Mutational analysis of a nanobody designed against a CrpP-related protein

The target is a CrpP-related protein from Pseudorhizobium, possibly a single domain of it, with the sequence: MVARTLESTNKTDRPVAYTLLEMLLTYQDEGMIARSRGFGFDTNPFLVKERLPQTTGEPVGDWRQKAEAWLFGWLLENAWTTEFD

The starting nanobody, numbered sequentially along its chain, is: QVQLVESGGGLVQPGGSLRLSCAASGSLFGVVRMGWYRQAPGEQRESVASMFFFRGPRYADSVKGRFTISRDNAKNTVALQMNSLKPEDTAVYYCHAQVLRFLSLGDYWGQGTQVTVSS

Here is the predicted structure of the unmutated complex.
């Protein structure tokens, strides 16, 4: 997946939403890959101590969004893999 | 929260067809899986057909080739087209959704719609 904002310097037009979406889709892909390789959802990289908002100072909402993107990918792959198997 | 309401059940002769519909209210953001289960009297509830985000549908072996699940995004509905119905398809059919919210995976169920296939 290629996750790039358009090459724009217009601050009033900054496409933060495009960059954020592409970043979250990357985390989603990583979660899917982790599941496909047999790793549990407990290997979510955003759940490690140095990435928690109480350590980083990151807003809880921003952190949760990333953790959920990874977990969503993991769950999608898990559900697909285990359906009727 | 998510509320699911089924419709389209009824009495039909063997070989007939029915189309079930599931209307969803509330947000479907974070849906992992959505589909249909059924439960015959005295039996455990079983998955019949599922749709997965970014993927195609999957079906129980007993209904492959006869049932088709589809989604109508304009109406926020999921449908199950049931063709070539058999008496063993007689059951209560439930709409189901699995939704990720706040790092927790939840299951949402409709109240069910009866399908009876009888001569």
């Amino acid at each position: 997946m290629v996750a790039r904002t358009l090459e724009s310097t217009n601050k009033t037009d900054r496409p933060v939403a495009y960059t954020l979406l592409e970043m979250l889709l990357t985390y989603q892909d990583e979660g899917m890959i982790a599941r496909s390789r047999g790793f549990g959802f407990d290997t979510n990289p955003f759940l490690v101590k140095e990435r928690l908002p109480q350590t980083t100072g990151e807003p809880v909402g921003d952190w949760r969004q990333k953790a959920e993107a990874w977990l969503f990918g993991w769950l999608l792959e898990n559900a697909w893999t285990t359906e009727f198997d | 929260q998510v509320q699911l309401v089924e419709s389209g059940g009824g009495l039909v002769q063997p070989g007939g067809s029915l189309r079930l519909s599931c209307a969803a209210s509330g947000s479907l953001f974070g849906v992992v899986r959505m589909g249909w289960y059924r439960q015959a009297p005295g039996e455990q509830r079983e998955s019949v057909a599922s749709m997965f985000f970014f993927r195609g549908p999957r079906y129980a072996d007993s209904v492959k080739g006869r049932f088709t699940i589809s989604r109508d995004n304009a109406k926020n509905t999921v449908a199950l087209q049931m063709n070539s119905l058999k008496p063993e398809d007689t059951a209560v059919y439930y709409c189901h959704a699995q939704v990720l919210r706040f790092l927790s995976l939840g299951d949402y169920w409709g109240q069910g719609t009866q399908v009876t296939v009888s001569s």

All structures and binding effects described here are predicted by computation, and none has been measured.

1. R55F, in CDR2 of the nanobody, is strongly disfavored by the calculation relative to the starting design, which is the first incumbent. The arginine forms a salt bridge with target E77 and lies against target W80, whereas the variant cannot be placed on the target with confidence. Phenylalanine could in principle stack with a tryptophan, but it offers no charge to a glutamate, which is a likely reason for the loss.

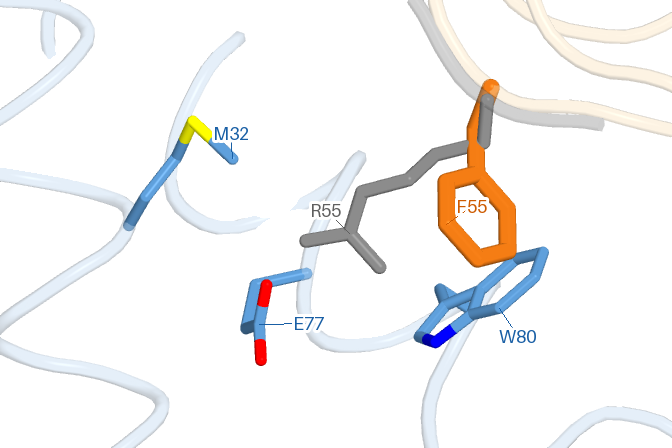
R55F is laid onto the earlier design's pose near M32, E77 and W80, with the old side chain gray, the new one orange and target residues blue. Only one of the repeated predictions is pictured each time, with dashes for its possible hydrogen bonds; the text goes by what most predictions agree on, which may be fewer bonds.

2. The calculation strongly disfavors R58F, also in CDR2. R58 donates hydrogen bonds to the target backbone at W80 and E83 and rests against W80, E83 and F84. With phenylalanine, no reliable binding arrangement emerges. A rigid ring without a hydrogen-bond donor probably cannot replace a flexible chain ending in a positive charge.

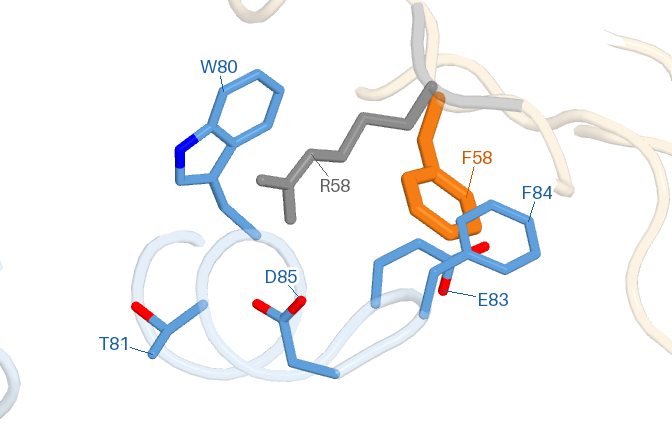
R58F is superposed on the earlier pose beside target W80, T81, E83, F84 and D85.

3. V99I, in CDR3, is favored and becomes the incumbent. Neither valine nor isoleucine makes a persistent contact with the target, so the interface does not explain the gain. The extra carbon may help support the loop from within the nanobody.

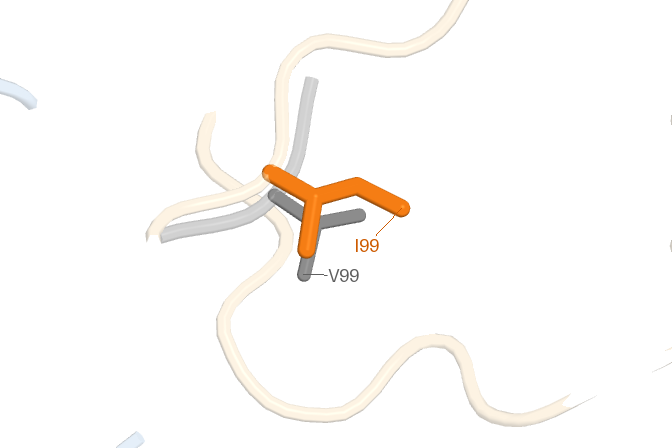
V99I is shown with no target residue near enough to draw.

4. L105T, in CDR3, is disfavored by a wide margin. The leucine meets target L75, while the shorter, polar threonine holds no lasting contact. Other interactions disappear too: binder F53 leaves target L76, binder R58 no longer rests on target E83, and binder F102 loses its backbone hydrogen bond to target E68. This spread suggests that a modest hydrophobic contact helps seat the whole nanobody.

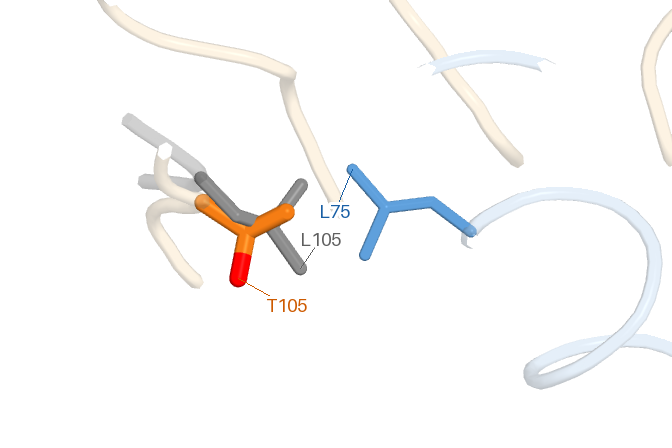
L105T is shown next to target L75.

5. With R55S, the variant is again heavily disfavored, and its position on the target is uncertain. Serine is polar, but it is uncharged and too short to reproduce the arginine's reach to target E77 and W80. Since both a large ring and a small hydroxyl fare badly, the long cationic side chain appears to be what matters.

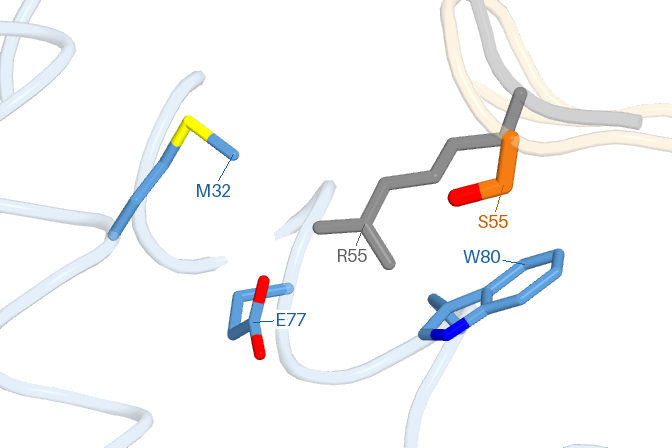
R55S is overlaid on the earlier pose with target M32, E77 and W80.

6. The calculation favors R58K, which joins V99I in the incumbent. In the design it replaces, the arginine hydrogen-bonds to the backbone of target W80 and lies along W80, E83 and F84, and lysine preserves all of this. Unlike phenylalanine, it retains a donor and a positive charge, which plausibly explains why it is accepted. The contacts do not show why it surpasses arginine.

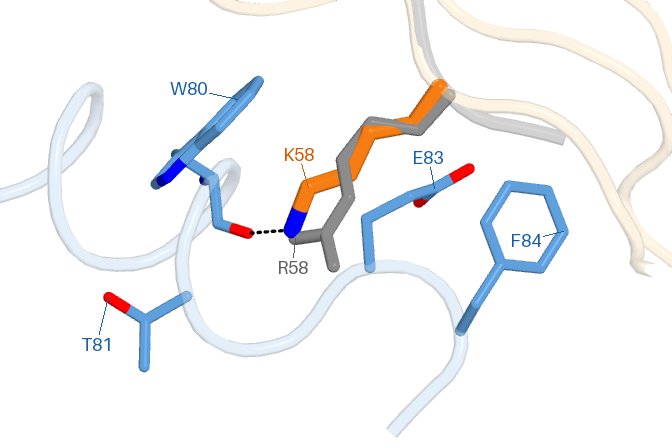
R58K is shown among target W80, T81, E83 and F84.

7. The combination of V31L in CDR1 and F53Y in CDR2 is disfavored. V31 only grazes target F72, and leucine adds an equally faint contact with L76. F53 lies against target R4, F72 and L76, whereas tyrosine keeps F72 and L76 but not R4. This variant alone cannot assign the cost to either mutation.

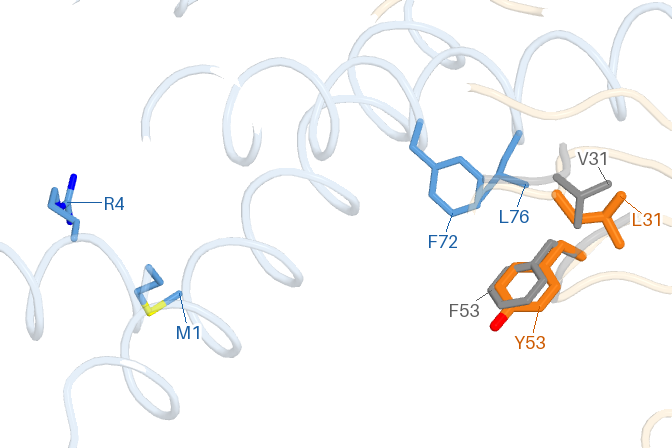
The variant carrying F53Y and V31L is shown with target M1, R4, F72 and L76.

8. F53Y on its own leaves the calculation essentially indifferent, and the incumbent stands. The ring again keeps target F72 and L76 and gives up R4, so the added hydroxyl seems tolerated and the R4 contact dispensable. The preceding loss therefore probably comes from V31L, either alone or in combination with the tyrosine.

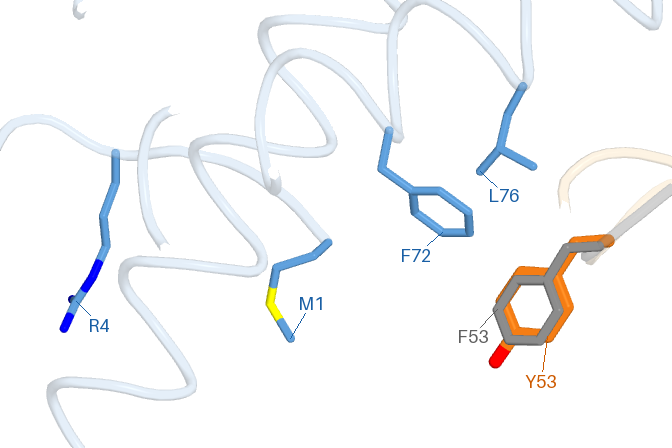
F53Y is shown beside target M1, R4, F72 and L76.

9. Shortening a CDR3 side chain through L100V is disfavored. Leucine spans target E68, L71, F72 and L75, a largely nonpolar stretch of helix, while valine reaches only F72. Both side chains are hydrophobic, so the loss most likely reflects insufficient length to cover this surface.

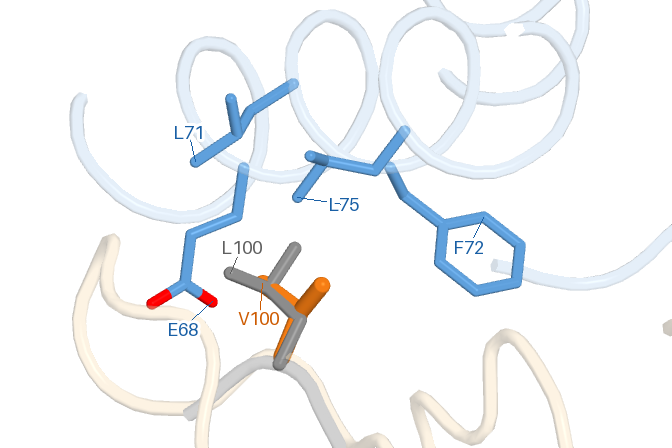
L100V is shown against target E68, L71, F72 and L75.

10. R55I in CDR2 together with L103Y in CDR3 is strongly disfavored. In the incumbent, R55 engages target E77 and W80, while L103 sits against target W63, R64, A67 and E68 and hydrogen-bonds to E68 through its backbone. The variant has no dependable docking geometry. Given the earlier results at position 55, removing the arginine could suffice to explain this, leaving the tyrosine's effect unknown.

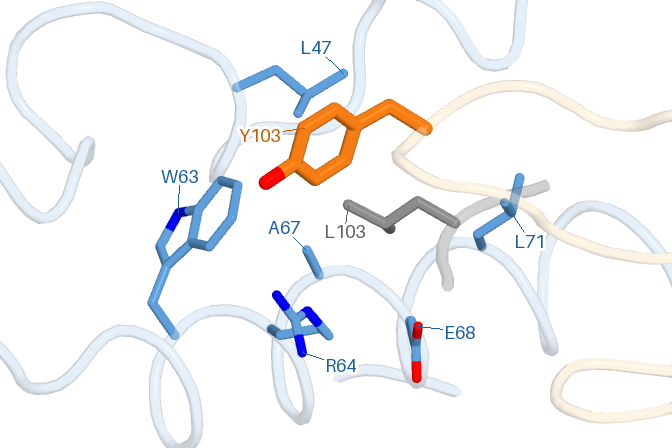
L103Y is shown with target L47, W63, R64, A67, E68 and L71.

11. F29L, in CDR1, is neither favored nor disfavored and is not retained. Phenylalanine touches M1 at the target's N-terminus, and leucine keeps no regular contact. Binder F53 also loses its contact with target F72. The unchanged outcome suggests that the interaction with the chain end contributes little.

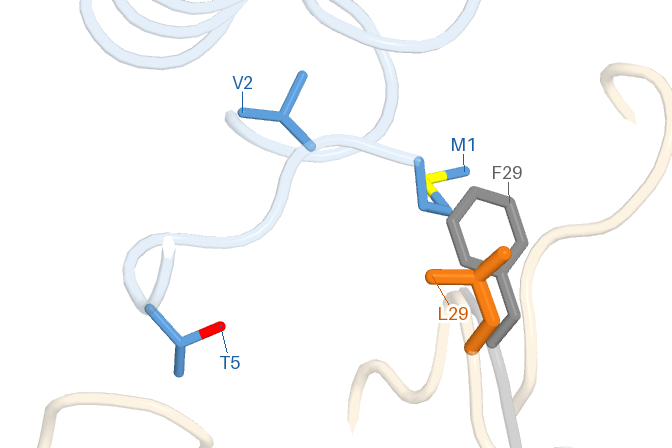
F29L is shown near target M1, V2 and T5.

12. The calculation registers no appreciable change for F102W in CDR3, so the incumbent remains. Tryptophan, like phenylalanine, lies against target R64 and keeps the backbone hydrogen bond to E68. That bond needs no particular side chain, and the larger ring finds no new partner.

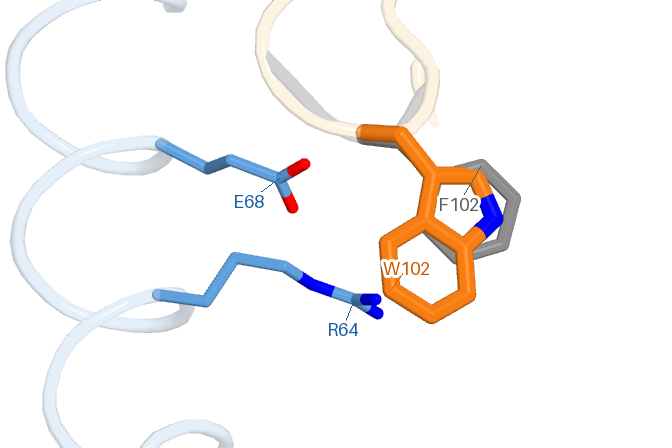
F102W is shown with target R64 and E68.

13. F53W comes out about level with the incumbent and is not adopted. Phenylalanine contacts target R4, F72 and L76, while tryptophan only brushes L76. Taken with F53Y, this implies that close packing at position 53 is not decisive, although only aromatic residues have been examined there.

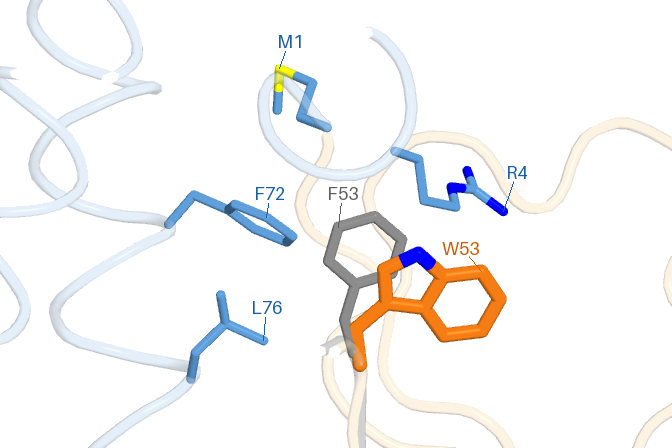
F53W is shown beside target M1, R4, F72 and L76.

14. Pairing R55S with L103Y gives a variant that the calculation greatly disfavors. No trustworthy complex is obtained, so neither the R55 salt bridge to target E77 nor the L103 contacts from target W63 to E68 can be followed into the variant. R55S alone has the same effect, and the tyrosine evidently does not rescue it.

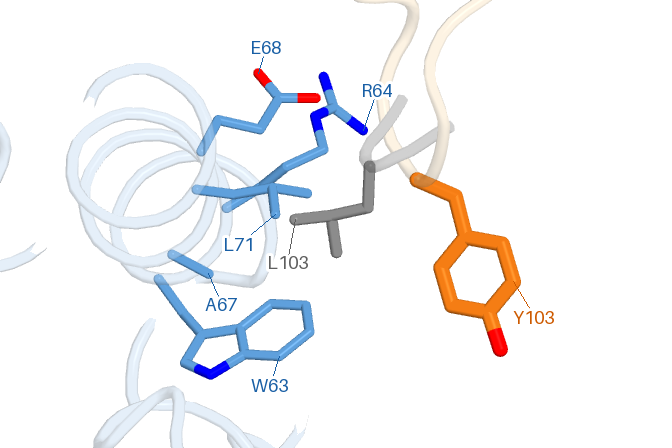
L103Y is laid onto the earlier pose near target W63, R64, A67, E68 and L71.

15. F54G in CDR2 combined with F102D in CDR3 is favored, and both mutations enter the incumbent. F54 makes only glancing contact with target Q28 and L76, and glycine makes none that persists. Aspartate at 102 keeps the backbone hydrogen bond to target E68, but gives up the packing against R64 and brings a negative charge close to E68, which would ordinarily be repulsive. These contacts do not account for the gain. Glycine might relax the CDR2 turn, or removing exposed rings might help, but neither mutation can be credited separately.

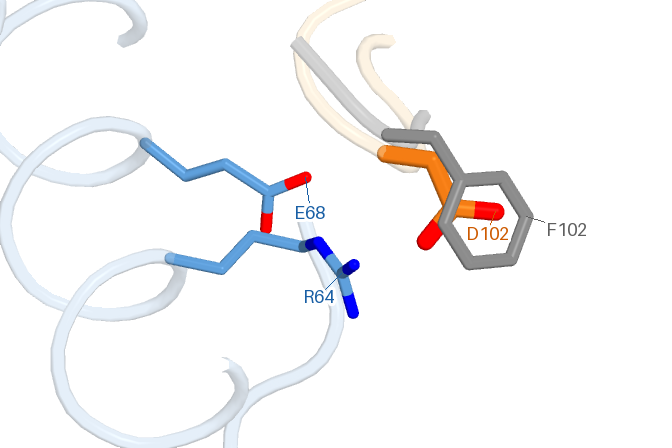
F102D is shown with target R64 and E68.

16. For V32I, in CDR1, the calculation shows no clear preference, and valine is kept. Both side chains nestle against target F72, L75 and L76. This hydrophobic patch appears to accommodate an extra carbon without rewarding it.

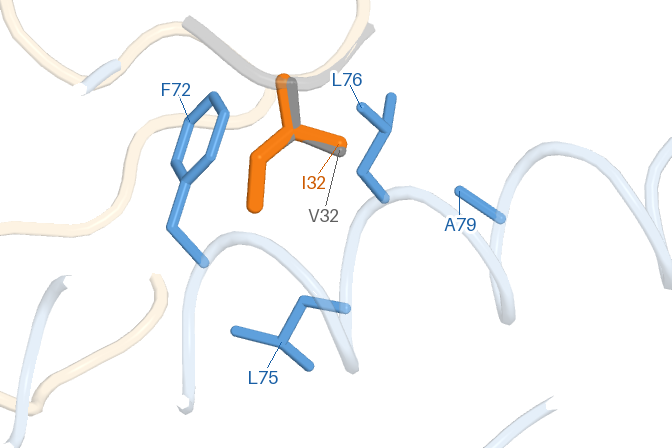
V32I is shown against target F72, L75, L76 and A79.

17. G30L in CDR1 with F52W in CDR2 is disfavored, leaving the incumbent in place. Glycine skims target M1 and F72, whereas leucine settles against F72. Tryptophan retains the phenylalanine's contacts with target A79, W80 and E83, and binder L100 gains a contact with target E68. The added packing thus does not predict the outcome. Lost glycine flexibility or crowding by the larger ring could be responsible, but the two are not separated.

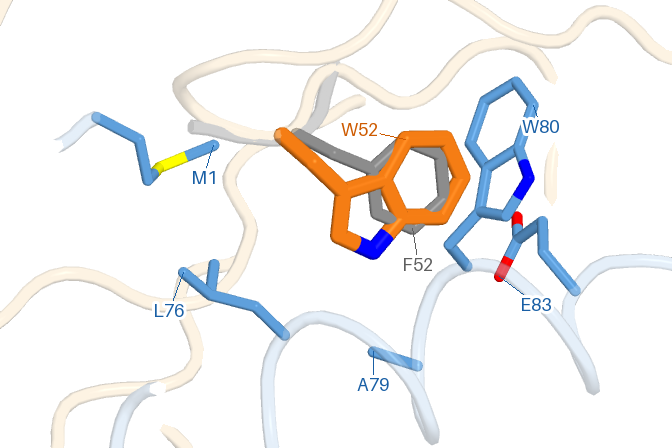
F52W is shown with target M1, L76, A79, W80 and E83.

The best design overall is variant 15, which carries V99I, R58K, F54G and F102D. It is strongly favored over the starting design, and its predicted interface is confident. Its sequence is: QVQLVESGGGLVQPGGSLRLSCAASGSLFGVVRMGWYRQAPGEQRESVASMFFGRGPKYADSVKGRFTISRDNAKNTVALQMNSLKPEDTAVYYCHAQILRDLSLGDYWGQGTQVTVSS

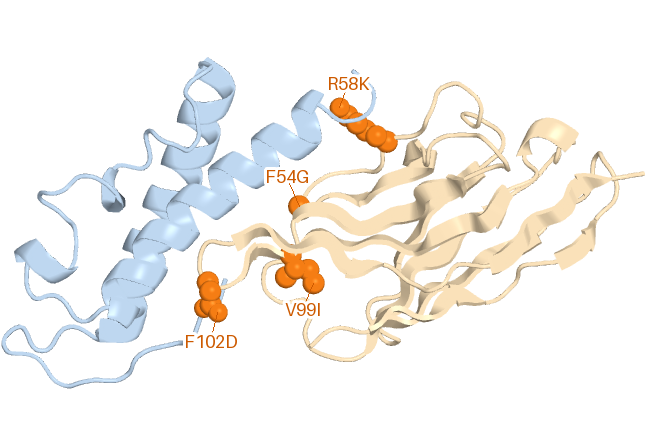
The final complex is shown with the target pale blue, the binder pale orange and the side chains that differ from the start as orange spheres.

Against this target, the predictions favor a binder that covers a hydrophobic helical face and supplies positive charge toward the C-terminal end. Binder R55, pairing with target E77 and resting on W80, is best left intact, since every variant lacking it is strongly disfavored. Position 58 suits a flexible cationic donor to the target W80 backbone, with lysine preferred to arginine and phenylalanine to be avoided. Nearby, binder R33, S47 and S50 make polar interactions with target E83, binder S47 and A60 meet target F84, and binder F52 covers target A79 and W80. These belong to the modelled interface, but none is tested individually.

On the helical face around target L71, F72, L75 and L76, the predictions favor leucine at binder positions 100 and 105, where valine and threonine, respectively, are costly. Valine and isoleucine serve equally at 32, and phenylalanine, tyrosine and tryptophan at 53. Binder residues 102 and 103 hold target E68 through their backbones, with L103 also covering target W63 and A67, and position 102 need not be aromatic. Isoleucine is preferred at 99 despite its lack of steady target contact, while G54 and D102 are supported only as a pair. Added bulk in CDR1 or in the aromatic side chains brings no predicted benefit in the variants examined. Above all, the predictions argue against removing the CDR2 charges at 55 and 58 or shortening the CDR3 leucines at 100 and 105.